# Reading a Greasy Helical Surface Edged with Charge

The target is the Clp ATPase C-terminal domain-containing protein from Alphaproteobacteria. Its binding site is mostly greasy, built from helices and a strand, but acids, lysines and an arginine sit among the oily side chains. How does a small three-helix binder cover the grease and still satisfy the charges? Every structure and outcome here is computed from modelled complexes; nothing has been measured.

Target sequence: MFEMEGVKLRFQEEALHAIAKRAIQRKTGARGLRSILEGILLETMFELPTLTGVQEVVITADVVDGKARPLYTYSDKAEAKSAS

Starting binder: NNSEEEEAIIEEFVKGFKEQGVVGKMEEIFQLFIRGGSSKEIRRRIERLLDELDEALEKIFRRVEEELKKKKQ

Structure prediction before any mutation:
């Protein structure tokens, strides 16, 4: 029996820098930054159920800038339990 | 020069982001959502984590604003 659990969320260093730039340049404030982070979470939550075998969700700088969707890494070989 | 000052402030922001555990808090919220956000207990925990995230972000912004004031002289 398999359940999808433990999918990790990771930010690339470049993504953290992009977040900082947005906060500094346009007076995003804590509320604006939270909105960016919530947007990333929501987008990921809508995509993830359509994917199989995802191990990590990686946030890139392009995701922060709204130019790309998160990267998904997959386990090389999901160990399917034998039905024996 | 502005480029060097901007990079230093960006690094201070990133440092605060890591020190406050913002990514860890986001991951925990993410995990709670994907496990089943319909439970009343899970929903309450998510709301608490969101409050903690707000506090962390406010601390980071205050520190960054202080560093920006120091740079403006």
């Amino acid at each position: 029996m398999f359940e999808m659990e433990g999918v990790k969320l990771r930010f690339q260093e470049e993504a953290l820098h992009a977040i900082a730039k947005r906060a500094i340049q346009r007076k995003t404030g804590a509320r604006g930054l939270r909105s960016i982070l919530e947007g990333i979470l929501l987008e990921t939550m809508f995509e993830l159920p359509t994917l199989t075998g995802v191990q990590e969700v990686v946030i890139t700088a392009d995701v922060v800038d709204g130019k790309a969707r998160p990267l998904y890494t997959y386990s090389d070989k999901a160990e399917a339990k034998s039905a024996s | 020069n502005n480029s060097e000052e901007e990079e230093a402030i960006i690094e201070e922001f990133v440092k605060g982001f890591k020190e406050q555990g913002v990514v860890g808090k986001m991951e925990e919220i993410f995990q709670l959502f994907i496990r089943g956000g319909s439970s009343k207990e899970i929903r309450r925990r998510i709301e608490r984590l969101l409050d903690e995230l707000d506090e962390a972000l406010e601390k980071i912004f205050r520190r960054v604003e202080e560093e920006l004031k120091k740079k403006k002289q």

In the starting model, binder helix 1 lies against target residues L16, H17, A20 and I24. Helix 2 covers F11, L41 and L48, and helix 3 meets A30, L33 and R34. Each mutant below is built from the best design so far, and replaces it only if its predicted affinity is higher.

## Helix 3 beside A30 and R34

Q: What happens with M26P/L57I, one mutation in the middle helix and one in helix 3?

A: Predicted affinity is far lower. M26 had packed on the target's F11, L37 and L41, and L57 on A30, L33, R34 and L37. The mutant's model is too uncertain to read new contacts. Proline tends to disrupt helices, which may be the trouble, but the pair doesn't separate the two mutations.

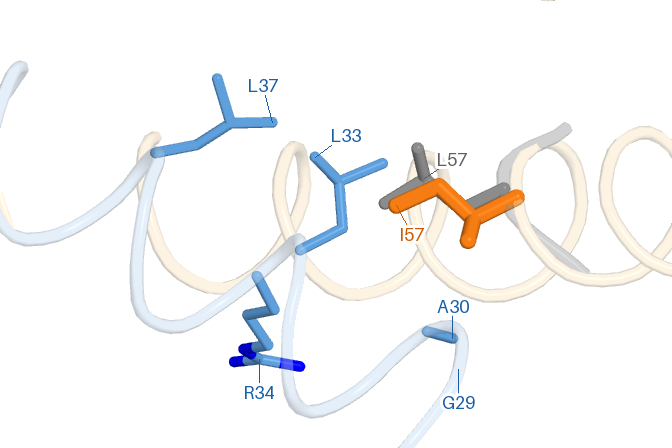
L57I, with the old side chain in gray, the new one in orange and target residues G29, A30, L33, R34 and L37 in blue. Throughout, dashed lines are the polar contacts of just the one model drawn; the text follows the consensus of the predictions, so the two can differ.

Q: Now V14K/F61W: a lysine on helix 1 and a larger aromatic on helix 3. Which way does this go?

A: Predicted affinity is about level. K14 keeps L16 and gives up H17, but forms a salt bridge with the target's E13. W61 still packs on A23 and G29, trading A30 and L33 for I24. The gains and losses may roughly cancel.

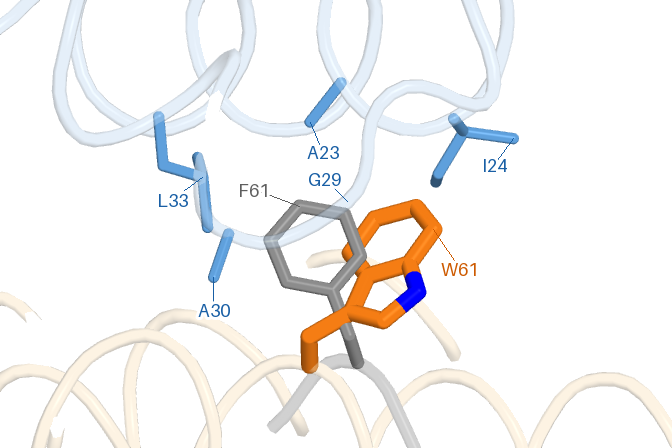
F61W beside target residues A23, I24, G29, A30 and L33.

Q: How does M26A/Q31D/F61V/E65N fare, with two mutations on helix 2 and two on helix 3?

A: The predicted effect is close to nil. A26 retains only F11, D31 loses the hydrogen bond to V7's backbone along with its packing on G6, and V61 keeps G29 and A30 but not A23 or L33. Residue 65 has no steady contact before or after. So much lost contact might be expected to cost something; the contacts don't explain why it doesn't.

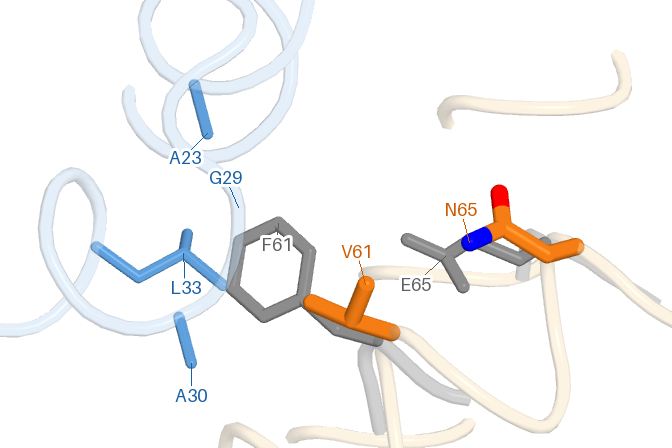
F61V and E65N, with target residues A23, G29, A30 and L33.

Q: What if helix 3 carries D54S/L57I, changing its acid and its leucine together?

A: No clear change in predicted affinity. S54 replaces a salt bridge to the target's R34 with a hydrogen bond, and I57 holds A30, L33 and R34 while losing L37. Serine is polar enough to keep R34 partnered, which may soften the loss of charge. L57I is tolerated here, so M26P looks the likelier culprit in the first mutant.

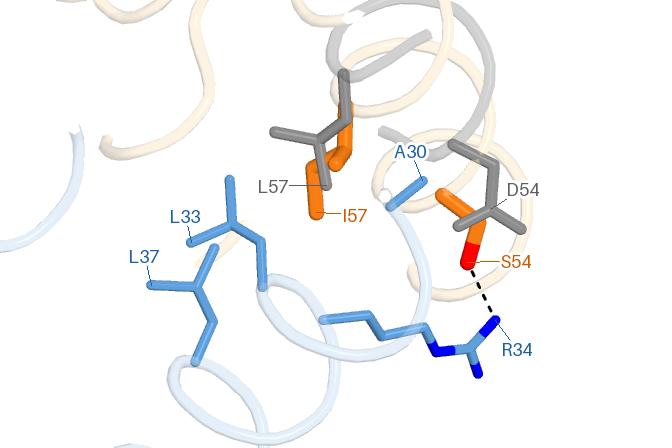
L57I and D54S, with target residues A30, L33, R34 and L37.

## The large side chains of helices 1 and 2

Q: V14F/F30M adds an aromatic to helix 1 and removes one from helix 2. Is the trade worthwhile?

A: Predicted affinity stays about the same. F14 packs on L16 and H17, just as V14 did. M30 keeps V7, L48 and V57 but leaves L41, T44 and M45, and nearby K18 loses its salt bridge with E13. Both new side chains are still greasy, which may be why little changes.

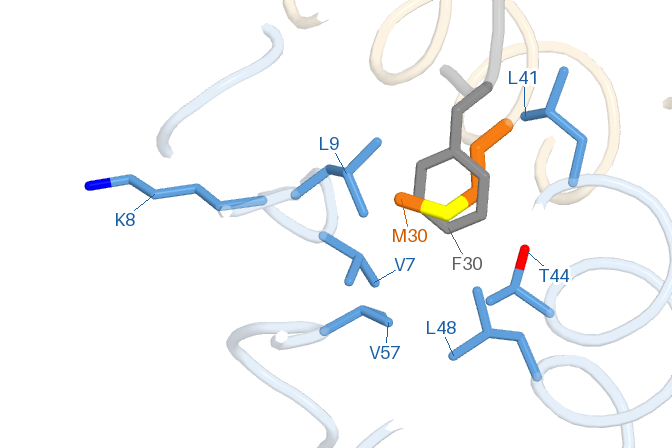
F30M, with target residues V7, K8, L9, L41, T44, L48 and V57.

Q: What of E4A/F13M/F33M/F61V, which removes an acid and three phenylalanines across all three helices?

A: Predicted affinity is higher, and this mutant becomes the best design so far. M13 keeps A20 and L33 and exchanges A23 for I24; M33 still packs on M45; V61 keeps G29 and A30. Residue 4 touches nothing steadily either way. Binder E11 now hydrogen-bonds to the target's H17. Methionine's flexibility may help it fit, but the four mutations came together and none can claim the credit.

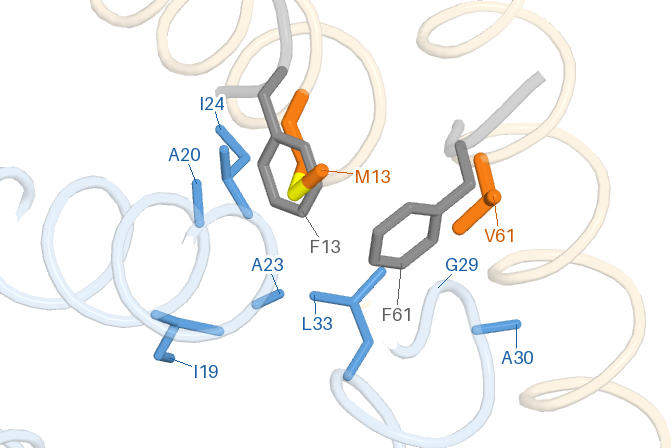
F13M and F61V, with target residues I19, A20, A23, I24, G29, A30 and L33.

## Helix 3 again, and the edge near E5

Q: Take L57V alone, a slightly shorter side chain on helix 3. Does so small a cut matter?

A: It does: predicted affinity is lower. L57 packs on A30, L33, R34 and L37, while V57 keeps only A30. Valine is shorter than leucine and probably can't reach the rest. With a single mutation, the effect belongs to this position.

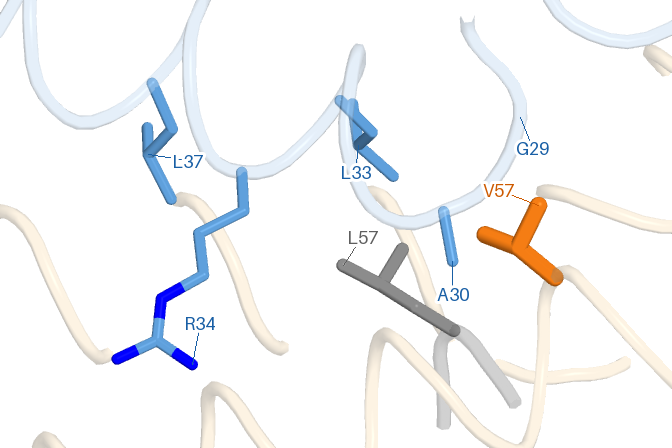
L57V, with target residues G29, A30, L33, R34 and L37.

Q: And R35E/E58Q, which reverses a charge on helix 2 and removes one on helix 3?

A: The prediction hardly moves. R35 only grazes the target's E5, and E35 puts a like charge near it. Q58 packs on A30 as E58 did. Repulsion at E5 might be expected to hurt, and the contacts don't show why it doesn't.

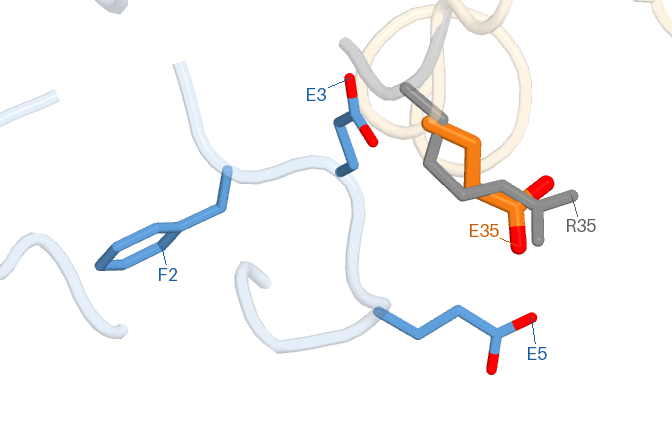
R35E, with target residues F2, E3 and E5.

## Helix 1 beside H17 and K21

Q: I10V/E11D/F17L/I34V trims four side chains, three on helix 1 and one on helix 2. What follows?

A: Predicted affinity is essentially unchanged. V10 keeps H17 and K21 and swaps A20 for I24, and D11 keeps its hydrogen bond to H17. L17 retains just a light touch on L16, losing I19 and L33. V34 holds L48 and gains M45 but drops M4 and V7. All four remain similar in character to what they replace, which may limit the cost.

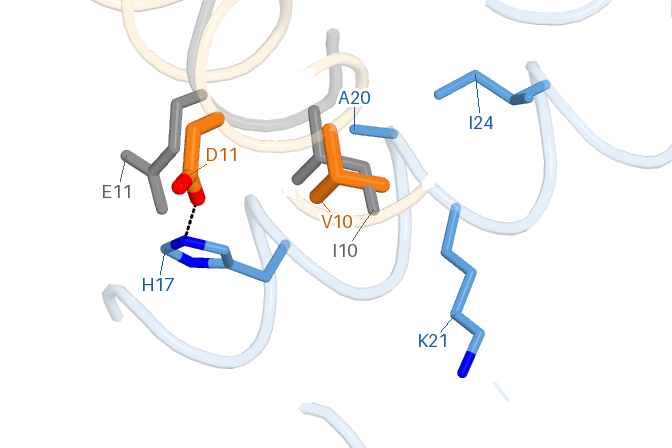
I10V and E11D, with target residues H17, A20, K21 and I24.

Q: What does I10A/Q31Y/L53K/E58H do, with one mutation each on helices 1 and 2 and two on helix 3?

A: Again, predicted affinity is about even. A10 only brushes H17, A20, K21 and I24, and Y31 gives up the hydrogen bond to V7's backbone. K53 sits near the like-charged R34 but forms a salt bridge with the target's E38, while H58 still packs on A30. Binder E7 also pairs with the target's K21. These new charge pairs may offset the lost packing.

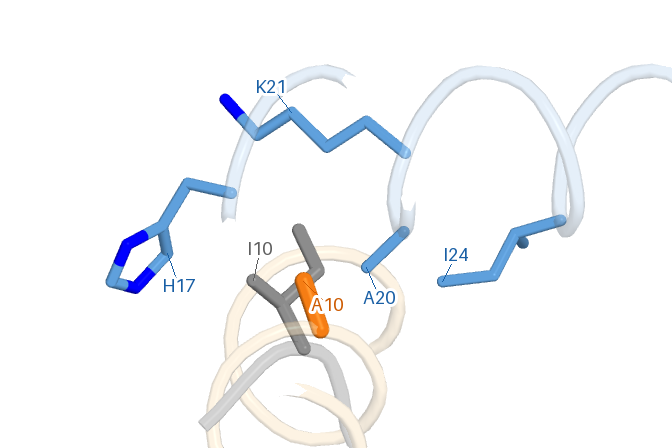
I10A, with target residues H17, A20, K21 and I24.

Q: Suppose helix 1 grows bulkier, in E6D/I9F/I10F/E58K, with a charge reversal on helix 3?

A: The predicted effect is negative. F9 still packs on I24 and K58 on A30, but F10 keeps only K21, losing H17 and A20. D6 gives up its predecessor's light contacts, and E11 lets go of H17. Phenylalanine may be too bulky at position 10, though the grouping leaves that unproven.

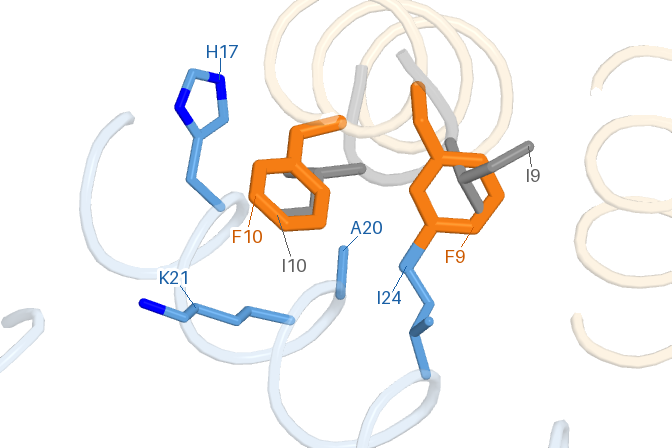
I10F and I9F, with target residues H17, A20, K21 and I24.

## Q31 and the loop around V7

Q: Can aromatics serve at Q31W/L50Y, one on helix 2 and one on helix 3?

A: They serve about equally well: predicted affinity is level. W31 packs on M4 and E5 in place of Q31's hydrogen bond to the V7 backbone. Y50 keeps R34 and adds E38. The extra aromatic packing may make up for the missing hydrogen bond.

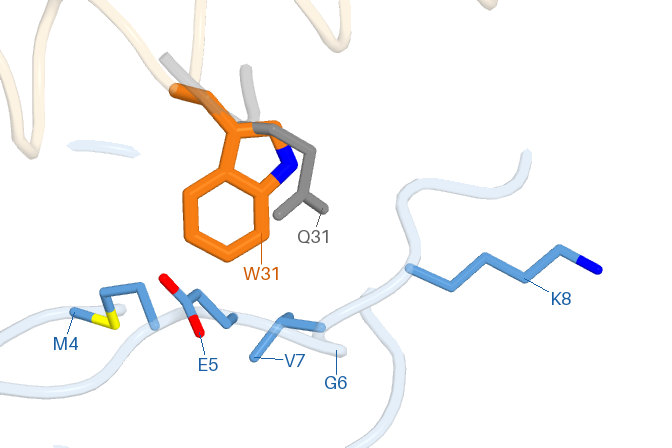
Q31W, with target residues M4, E5, G6, V7 and K8.

Q: And Q31I/R35K, both on helix 2, one greasy and one still positive?

A: No real difference is predicted. I31, with no polar group to offer, merely grazes V7. K35 has no steady contact where R35 had a faint one with E5. E11 also loses H17, and F30 loses V7. The hydrogen bond at position 31 is probably worth little by itself.

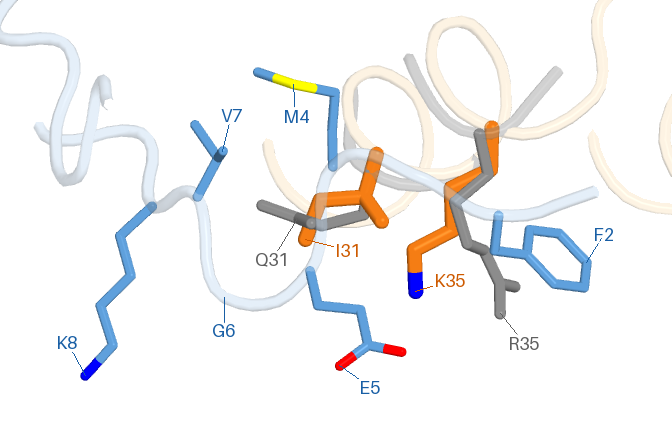
Q31I and R35K, with target residues F2, M4, E5, G6, V7 and K8.

## From L48 to the F11 strand

Q: F30L stands alone, shrinking an aromatic in the middle of helix 2. Better or worse?

A: Better: predicted affinity is higher, and this is the new best design so far. F30 packs on V7, L9, L41, T44 and L48; L30 keeps T44 and L48 and gains M45. Nearby, E27 picks up K8 and Q31 picks up G6. Leucine is smaller, so it may relieve crowding, though the contacts alone don't settle it.

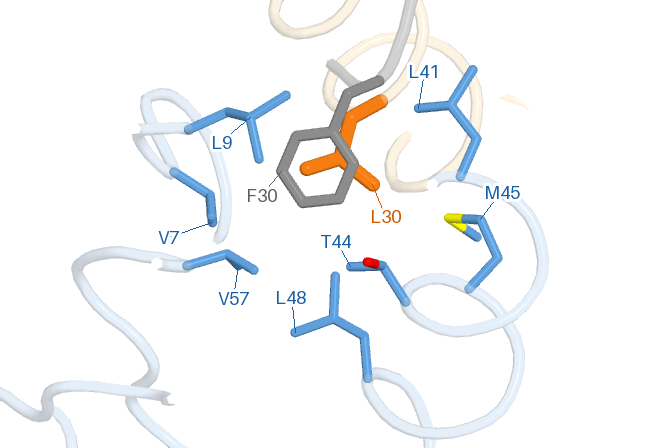
F30L, with target residues V7, L9, L41, T44, M45, L48 and V57.

Q: What about I9E/V23P, an acid on helix 1 and a proline early in helix 2?

A: The predicted effect is positive, and the best design so far changes again. E9 still packs on I24, and P23 on F11. Around them, F17 gains A20, K18 gains L16 and I29 gains L41, while I10 loses A20. Proline's rigidity may steady this stretch, but the two mutations can't be told apart.

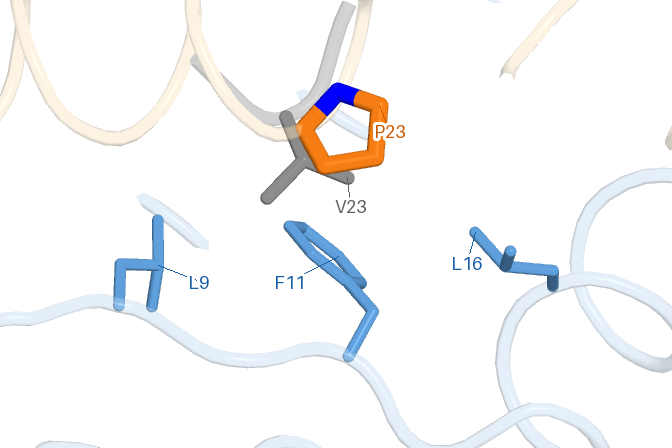
V23P, with target residues L9, F11 and L16.

Q: Does Q31D/L50R help, placing an acid on helix 2 and a base on helix 3?

A: Predicted affinity is lower. D31 keeps both G6 and the hydrogen bond to V7's backbone. R50 still packs on R34 and pairs with E38, but it brings positive charge close to positive R34. That repulsion is a plausible cause, not an isolated one.

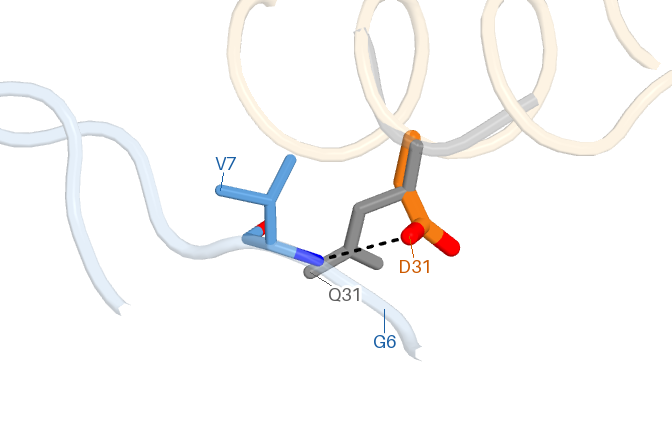
Q31D, with target residues G6 and V7.

Q: Finally for this stretch, K18F/R35Y: would two aromatics cover more grease?

A: They do, yet predicted affinity is lower. F18 packs on F11, L16, I19 and L37, and Y35 on E3 and M4. In exchange, K18's salt bridge with E13 disappears, F17 loses A20 and L30 loses M45. Leaving E13 unpaired may contribute, but the mutations are not separated.

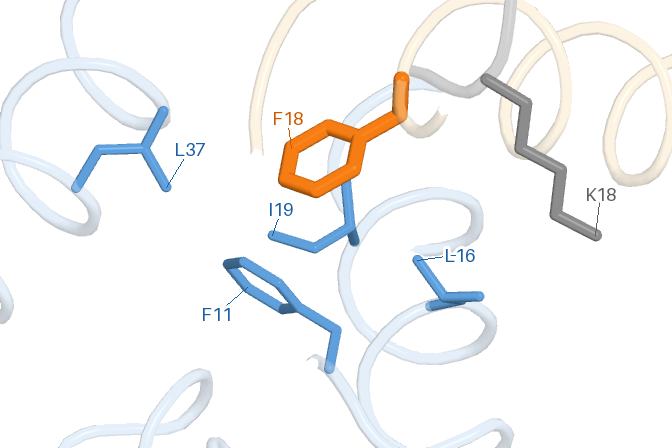
K18F, with the old binder laid onto the new pose and target residues F11, L16, I19 and L37.

## The whole interface

The best design overall is the one carrying E4A, I9E, F13M, V23P, F30L, F33M and V61 in place of F61. Its predicted affinity is far higher than the starting binder's.

Final binder: NNSAEEEAEIEEMVKGFKEQGVPGKMEEILQLMIRGGSSKEIRRRIERLLDELDEALEKIVRRVEEELKKKKQ

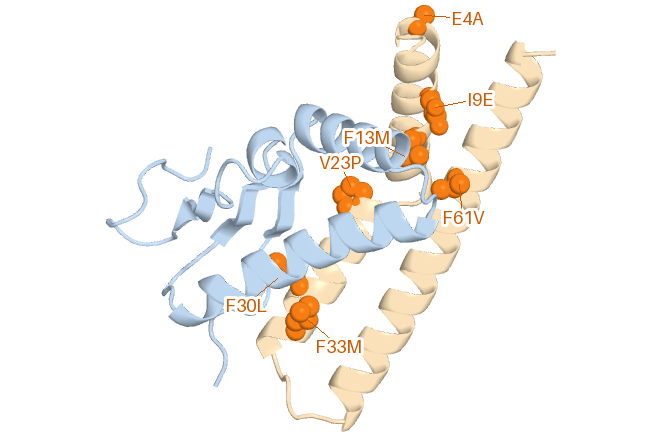
The whole final complex, target in pale blue and binder in pale orange, with side chains that differ from the start as orange spheres.

## What this target wants from a binder

The predictions favor leucine at 57, long enough to reach L33, R34 and L37; valine falls short, while isoleucine passes alongside D54S. They also favor leucine over phenylalanine at 30, against T44, M45 and L48. These two lessons rest on single mutations.

Others keep their doubt. Methionine at 13 and 33 and valine at 61 arrived together, as did E9 and P23. At position 10, aliphatic side chains look safer against H17 and K21 than phenylalanine. Charge is best matched: K18 faces E13 and D54 faces R34, though serine at 54 is tolerated in its pair. An arginine at 50, near R34, is suspect. Position 31 accepts many side chains, and 58 seems equally forgiving.

What to avoid? Proline at 26 is the strongest suspect, even though proline at 23 sits in a favored pair. And greasy contact shouldn't be added for its own sake, since more of it doesn't always raise predicted affinity.